Reading a minibinder interface on Entamoeba small nuclear ribonucleoprotein E

The starting design is a 66-residue minibinder that lays two helices and their connecting loop against small nuclear ribonucleoprotein E from Entamoeba. Every structure and binding outcome here comes from computation rather than experiment.

Target sequence: MNRTKMTKAMILPVKFIVNLAKHKQRVSIWLFENTALRIEGTLSGFDQYINLVLTDTEEVYLKTNTRRKIGTILLKGENISVISKIEVR

Starting design: FDFSGFSIEDLKELASSLNKPMKWIADNEEEYRASNASREEFRQFKENQAAFYRDTLRALREKQAQ

The predicted pose of the binder on its target:
């Protein structure tokens, strides 16, 4: 984990990200430095550093259970703690 | 980027997954340019993605030639 923290930690997720993109999955993103907020969005693009372009993106505030639509964003891989797919009902 | 753990099928899927978003971004440029990122940050992302795609294709051709 120590050479390049972000790059080393994300090497295995590339195969996971490919699978998410293949199935056009909505994802839930946990942030390293802000545990009160999750980002949800549709994976629209990525690079080798796991920087993500998300569309139809919402900020989800866990304490108040409120959501704010923020459209399309670039989410830097260095801020990402967990990427998980959102279950389809 | 180290492709040594990727099979031919993995590389084909990766290339497809990179190429498709590149086309969609080009078709919807206004929406993506209005994101939270600076113009420079988004430009750098597009360059990274294109380079990753080219490197993936190179790795695929090399593995297929073995």

The binder's N-terminal loop and first helix cover target V14, V18 and F46, while binder D10 and E13 form salt bridges with target K15 and K22. The connecting loop runs along target T72, I73 and L74. From the second helix, binder F45 rests across the target's strands, and binder N48 and F52 sit against target D47. Each mutant is made from the current lead, initially this design.

1. What would you expect A37K and Q49F together to do to binding? Prediction: Probably weaken it greatly. In the lead, binder A37 touches target L74, and binder Q49 hydrogen-bonds to the backbone of target F46. Phenylalanine cannot make that side-chain bond, and lysine brings bulk and charge beside a leucine. Either could be responsible, but the mutant cannot be placed reliably on the target.

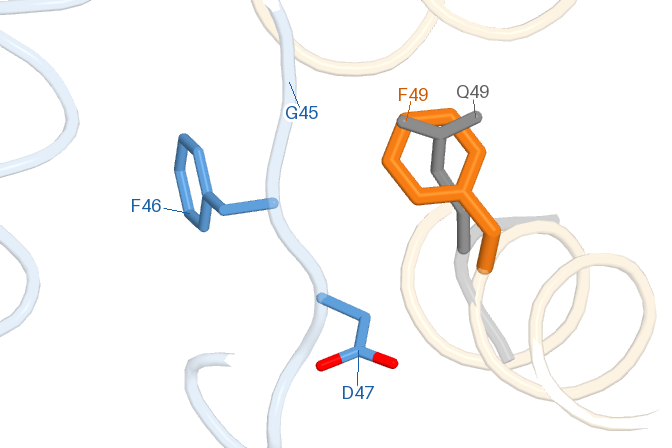
Q49F near target G45, F46 and D47, with the old side chain gray, the new one orange and target residues blue. These views use one predicted model apiece and draw its polar contacts as dashes; the text follows the consensus of the predictions, so the two can differ.

2. Would the D10Y mutant bind more weakly than the current lead, or more strongly? Prediction: Much more weakly, most likely. Binder D10, in the first helix, pairs its negative charge with target K15. A neutral tyrosine cannot keep that salt bridge, which may explain the result, although the mutant's own contacts are uncertain.

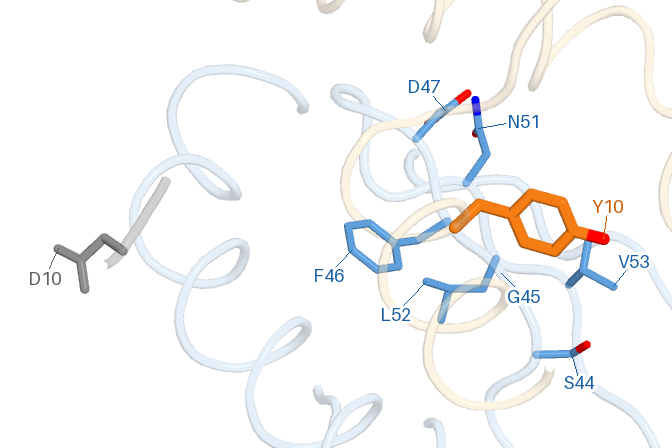
D10Y laid onto the earlier design's pose, with target S44 to D47 and N51 to V53 drawn.

3. A quick check on N48E with F52Y: gain, loss or wash? Prediction: A large loss. Binder N48 hydrogen-bonds to target D47, and binder F52 lies against target D47 and Q48. No dependable arrangement emerges for the mutant. Glutamate may repel the aspartate, or tyrosine's added hydroxyl may fit poorly; this pair cannot separate the two effects.

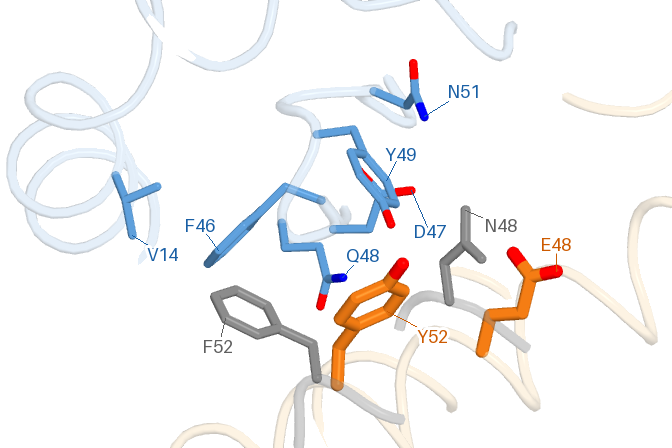
N48E and F52Y laid onto the earlier design's pose, near target D47, Q48 and Y49.

4. How do you expect D10W and S17Y to affect binding, if at all? Prediction: They probably weaken it. Large rings replace both the binder's salt-bridge partner for target K15 and its small serine against target V18 and F46. The setback is smaller than with D10Y alone, but without a trustworthy model of the complex, the contacts cannot say why.

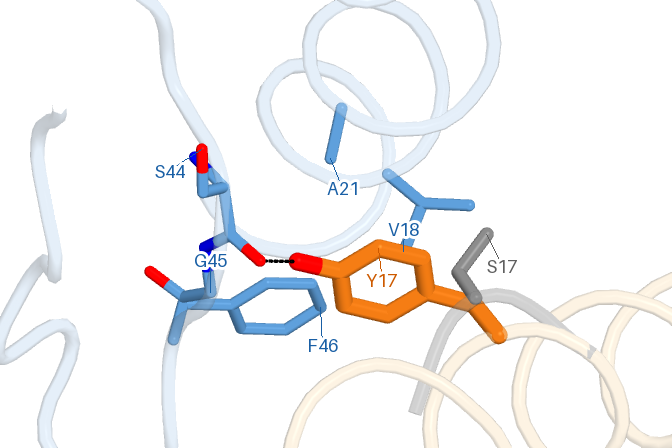
S17Y with target V18, A21 and F46.

5. Is F45R likely to bind more weakly or more strongly than the current lead? Prediction: Far more weakly. Binder F45 spreads its ring over target G45, F46, D47, N51, V53 and L74. The mutant finds no convincing placement. Presumably a flexible, charged arginine is a poor cover for this largely nonpolar patch, even with an aspartate nearby.

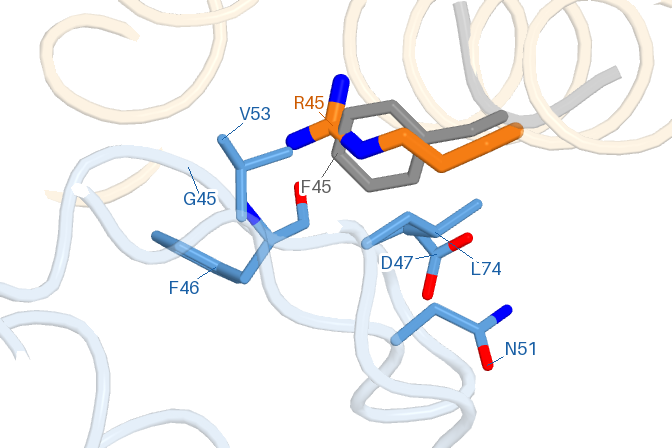
F45R among target G45, F46, D47, N51, V53 and L74.

6. Is F52N a gain, a loss or a wash? Prediction: A large loss. The binder gives up its ring against target D47 and Q48, and the docking becomes uncertain. Those neighbors are polar, yet they also offer surface to lean on, which a short asparagine probably cannot cover.

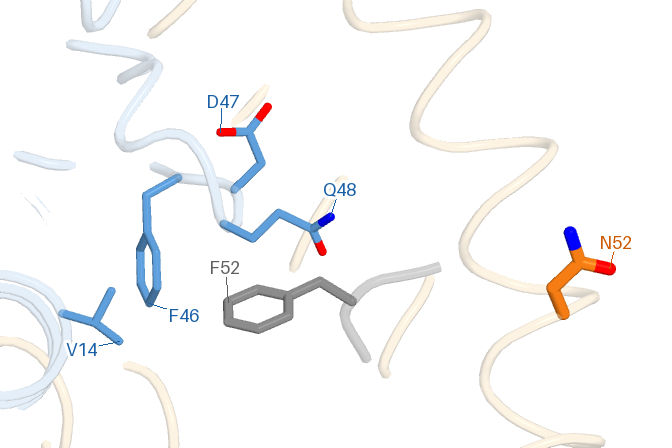
F52N laid onto the earlier design's pose, beside target V14, F46, D47 and Q48.

7. What, if anything, should A34P do to binding? Prediction: Probably strengthen it greatly. Binder A34, in the connecting loop, has no lasting contact with the target, whereas proline meets target T72, I73 and L74. Nearby, the backbone of binder E31 gains a hydrogen bond to target T72, and binder W24 reaches target K24. Binder Y32 shifts its packing from target V53 and T72 to S44. Proline restricts the backbone, so it may shape the loop as well as add nonpolar surface. This mutant becomes the current lead.

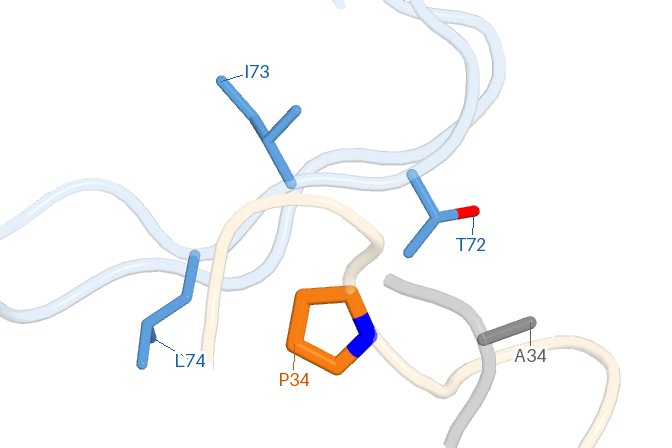
A34P beside target T72, I73 and L74, with the old binder laid onto the new pose.

8. Would P34I with N36F bind more weakly than the current lead, or more strongly? Prediction: Much more weakly, most likely. The binder loses its proline and also the N36 side chain that hydrogen-bonds to the backbone of target L74. Where the mutant sits is unclear. Hydrophobic bulk apparently does not make up for loop shape, that bond, or both.

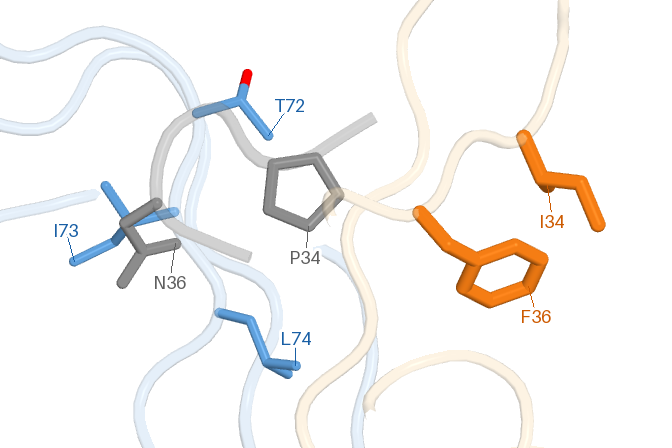
P34I and N36F laid onto the earlier design's pose, along target T72, I73 and L74.

9. How about N48K: gain, loss or wash? Prediction: A wash. Like the binder's asparagine, lysine lies against target D47 and Y49, but the hydrogen bond to D47 goes and no salt bridge replaces it. Small shifts elsewhere, such as binder F52 reaching target V14, may compensate. Opposite charges need not pair just because they are close. The lead keeps N48.

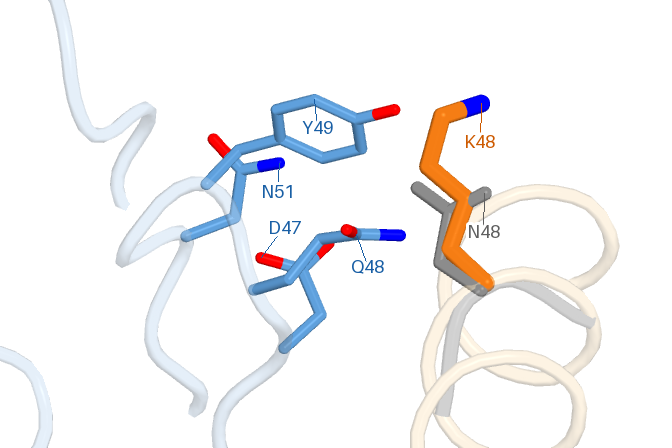
N48K next to target D47, Q48, Y49 and N51.

10. What change in binding would you expect from E13L? Prediction: Probably none to speak of. Binder E13 forms a salt bridge with target K22, while leucine rests against target V18 and K22. The new nonpolar contact seems to repay the lost charge pair, and the lead keeps E13.

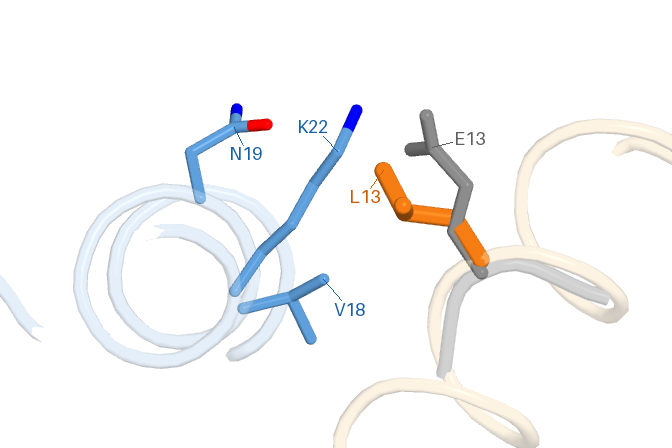
E13L facing target V18, N19 and K22.

11. Does F52R make for weaker or stronger binding than the current lead? Prediction: Far weaker, most likely. An arginine at binder position 52 could in principle pair with target D47, but the model yields no credible complex. Together with F52N, this suggests that the site values phenylalanine's flat, nonpolar face above polar partners.

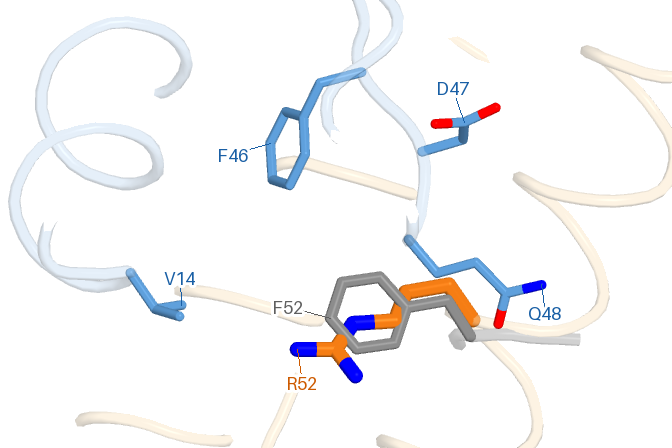
F52R near target V14, F46, D47 and Q48.

12. Take F6L with S35F: gain, loss or wash? Prediction: A loss. At binder position 6, leucine keeps contact with target K15 but trades target V14 for I11. At binder position 35, phenylalanine reaches target I70 and retains the backbone-to-backbone bond with target T72, but serine's side-chain bond to that backbone disappears. Either trade could account for the decline.

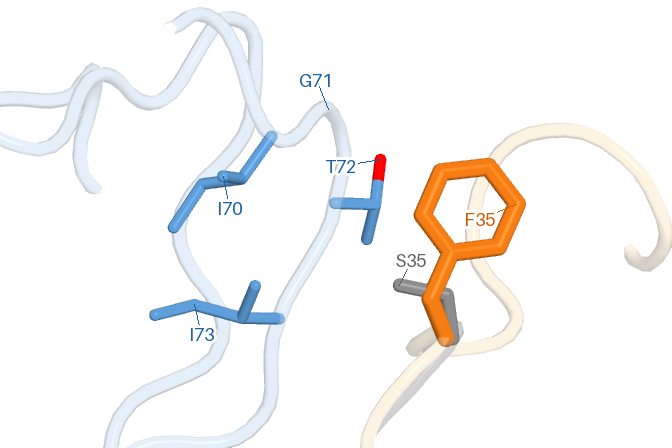
S35F alongside target I70, G71, T72 and I73.

13. What do you think P34H does to binding? Prediction: Probably weakens it greatly. Histidine holds none of proline's contacts with target T72, I73 and L74. Binder W24 also leaves target K24, and binder E31 loses its backbone bond to target T72. Much of what arrives with proline thus departs with it, supporting the idea that it organizes the loop.

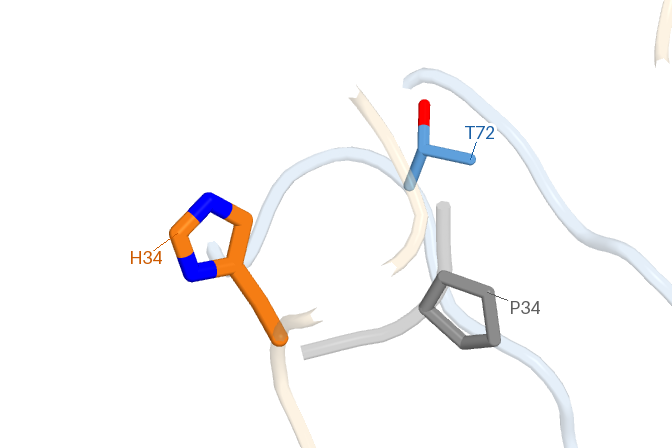
P34H near target T72, with the old binder laid onto the new pose.

14. Would N19K with E31Y bind more weakly or more strongly than the current lead? Prediction: More strongly, most likely. Binder Y31 preserves the backbone bond to target T72, leans on target T55 and hydrogen-bonds to target D56. A neutral hydroxyl plausibly suits that aspartate better than another negative charge does. Binder position 19 makes no steady target contact before or after, so tyrosine is the likelier contributor, though it is not tested alone. Both replacements enter the lead.

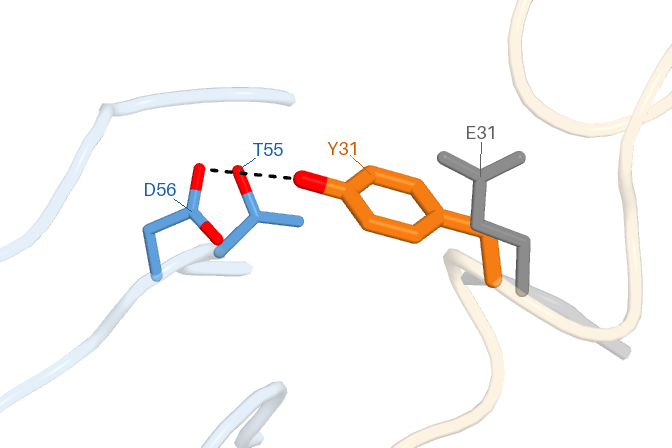
E31Y with target T55 and D56.

15. Do S17V and P21S add up to a gain, a loss or a wash? Prediction: A gain. Binder V17 keeps serine's contacts with target V18 and F46 and extends to target A21 and K22. Binder position 21 exchanges proline's contact with target G45 for a hydrogen bond to the backbone of target S44. Binder Q49 and F52 also pick up contacts with target F46. Fuller nonpolar packing and the new bond may both help, and the pair is carried forward.

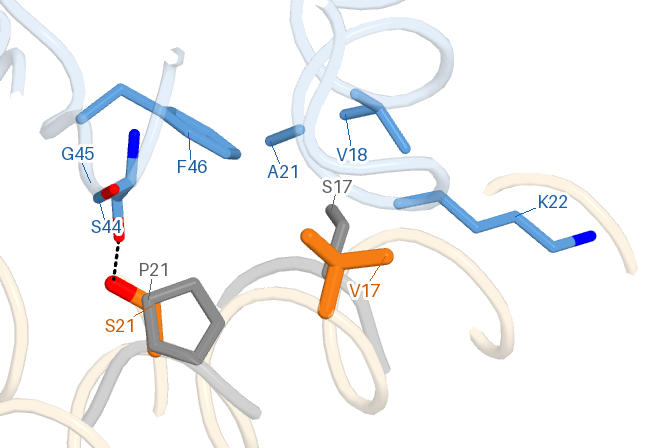
S17V and P21S against target V18, A21, K22, S44, G45 and F46.

16. What effect, if any, would you expect W24E to have on binding? Prediction: Probably about none. Binder W24 lies against target K24 and S44. Glutamate instead forms a salt bridge with that lysine, while binder Y32 loses its hydrogen bond to it. The changes appear to cancel, so the lead keeps W24.

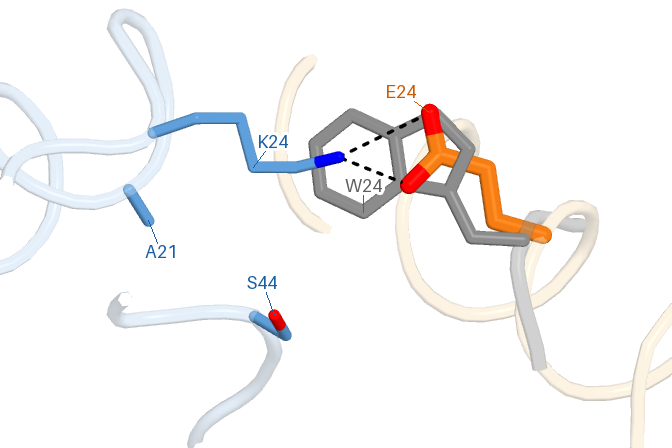
W24E near target A21, K24 and S44.

The best design of the series carries S17V, N19K, P21S, E31Y and A34P. It is predicted to bind far better than the start, with a confidently modelled interface.

Final design: FDFSGFSIEDLKELASVLKKSMKWIADNEEYYRPSNASREEFRQFKENQAAFYRDTLRALREKQAQ

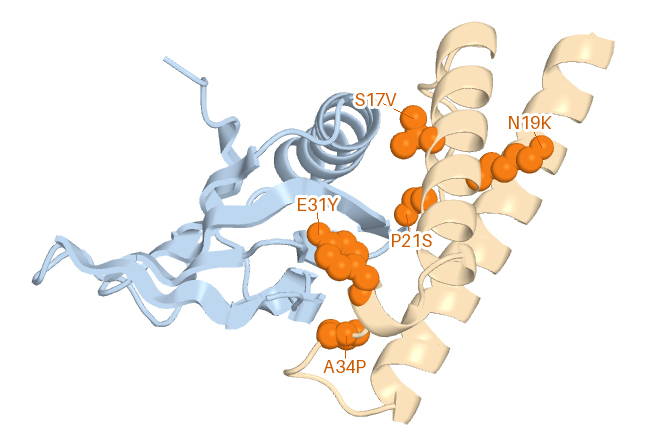
The final complex, with the target pale blue, the binder pale orange and side chains that differ from the start as orange spheres.

What does this target want from a binder? The predictions favor phenylalanine at binder positions 45 and 52, covering the region around target F46 and D47. Along target T72 to L74, they favor a loop with proline at 34, accompanied by S35 and N36, whose short polar side chains bond to the target's backbone. On the evidence of paired replacements, they also favor a compact nonpolar residue at binder position 17, a small hydrogen-bonding one at 21 and tyrosine at 31.

Binder positions 13, 24 and 48 each tolerate the quite different side chain tried there alone. The predictions argue against putting charged or small polar residues in place of F45 or F52, giving up P34, or exchanging D10, the partner of target K15, for an aromatic ring. Mutants that swap a side-chain bond to the target's backbone for a phenylalanine also fare worse, though each carries a second replacement that may share the blame.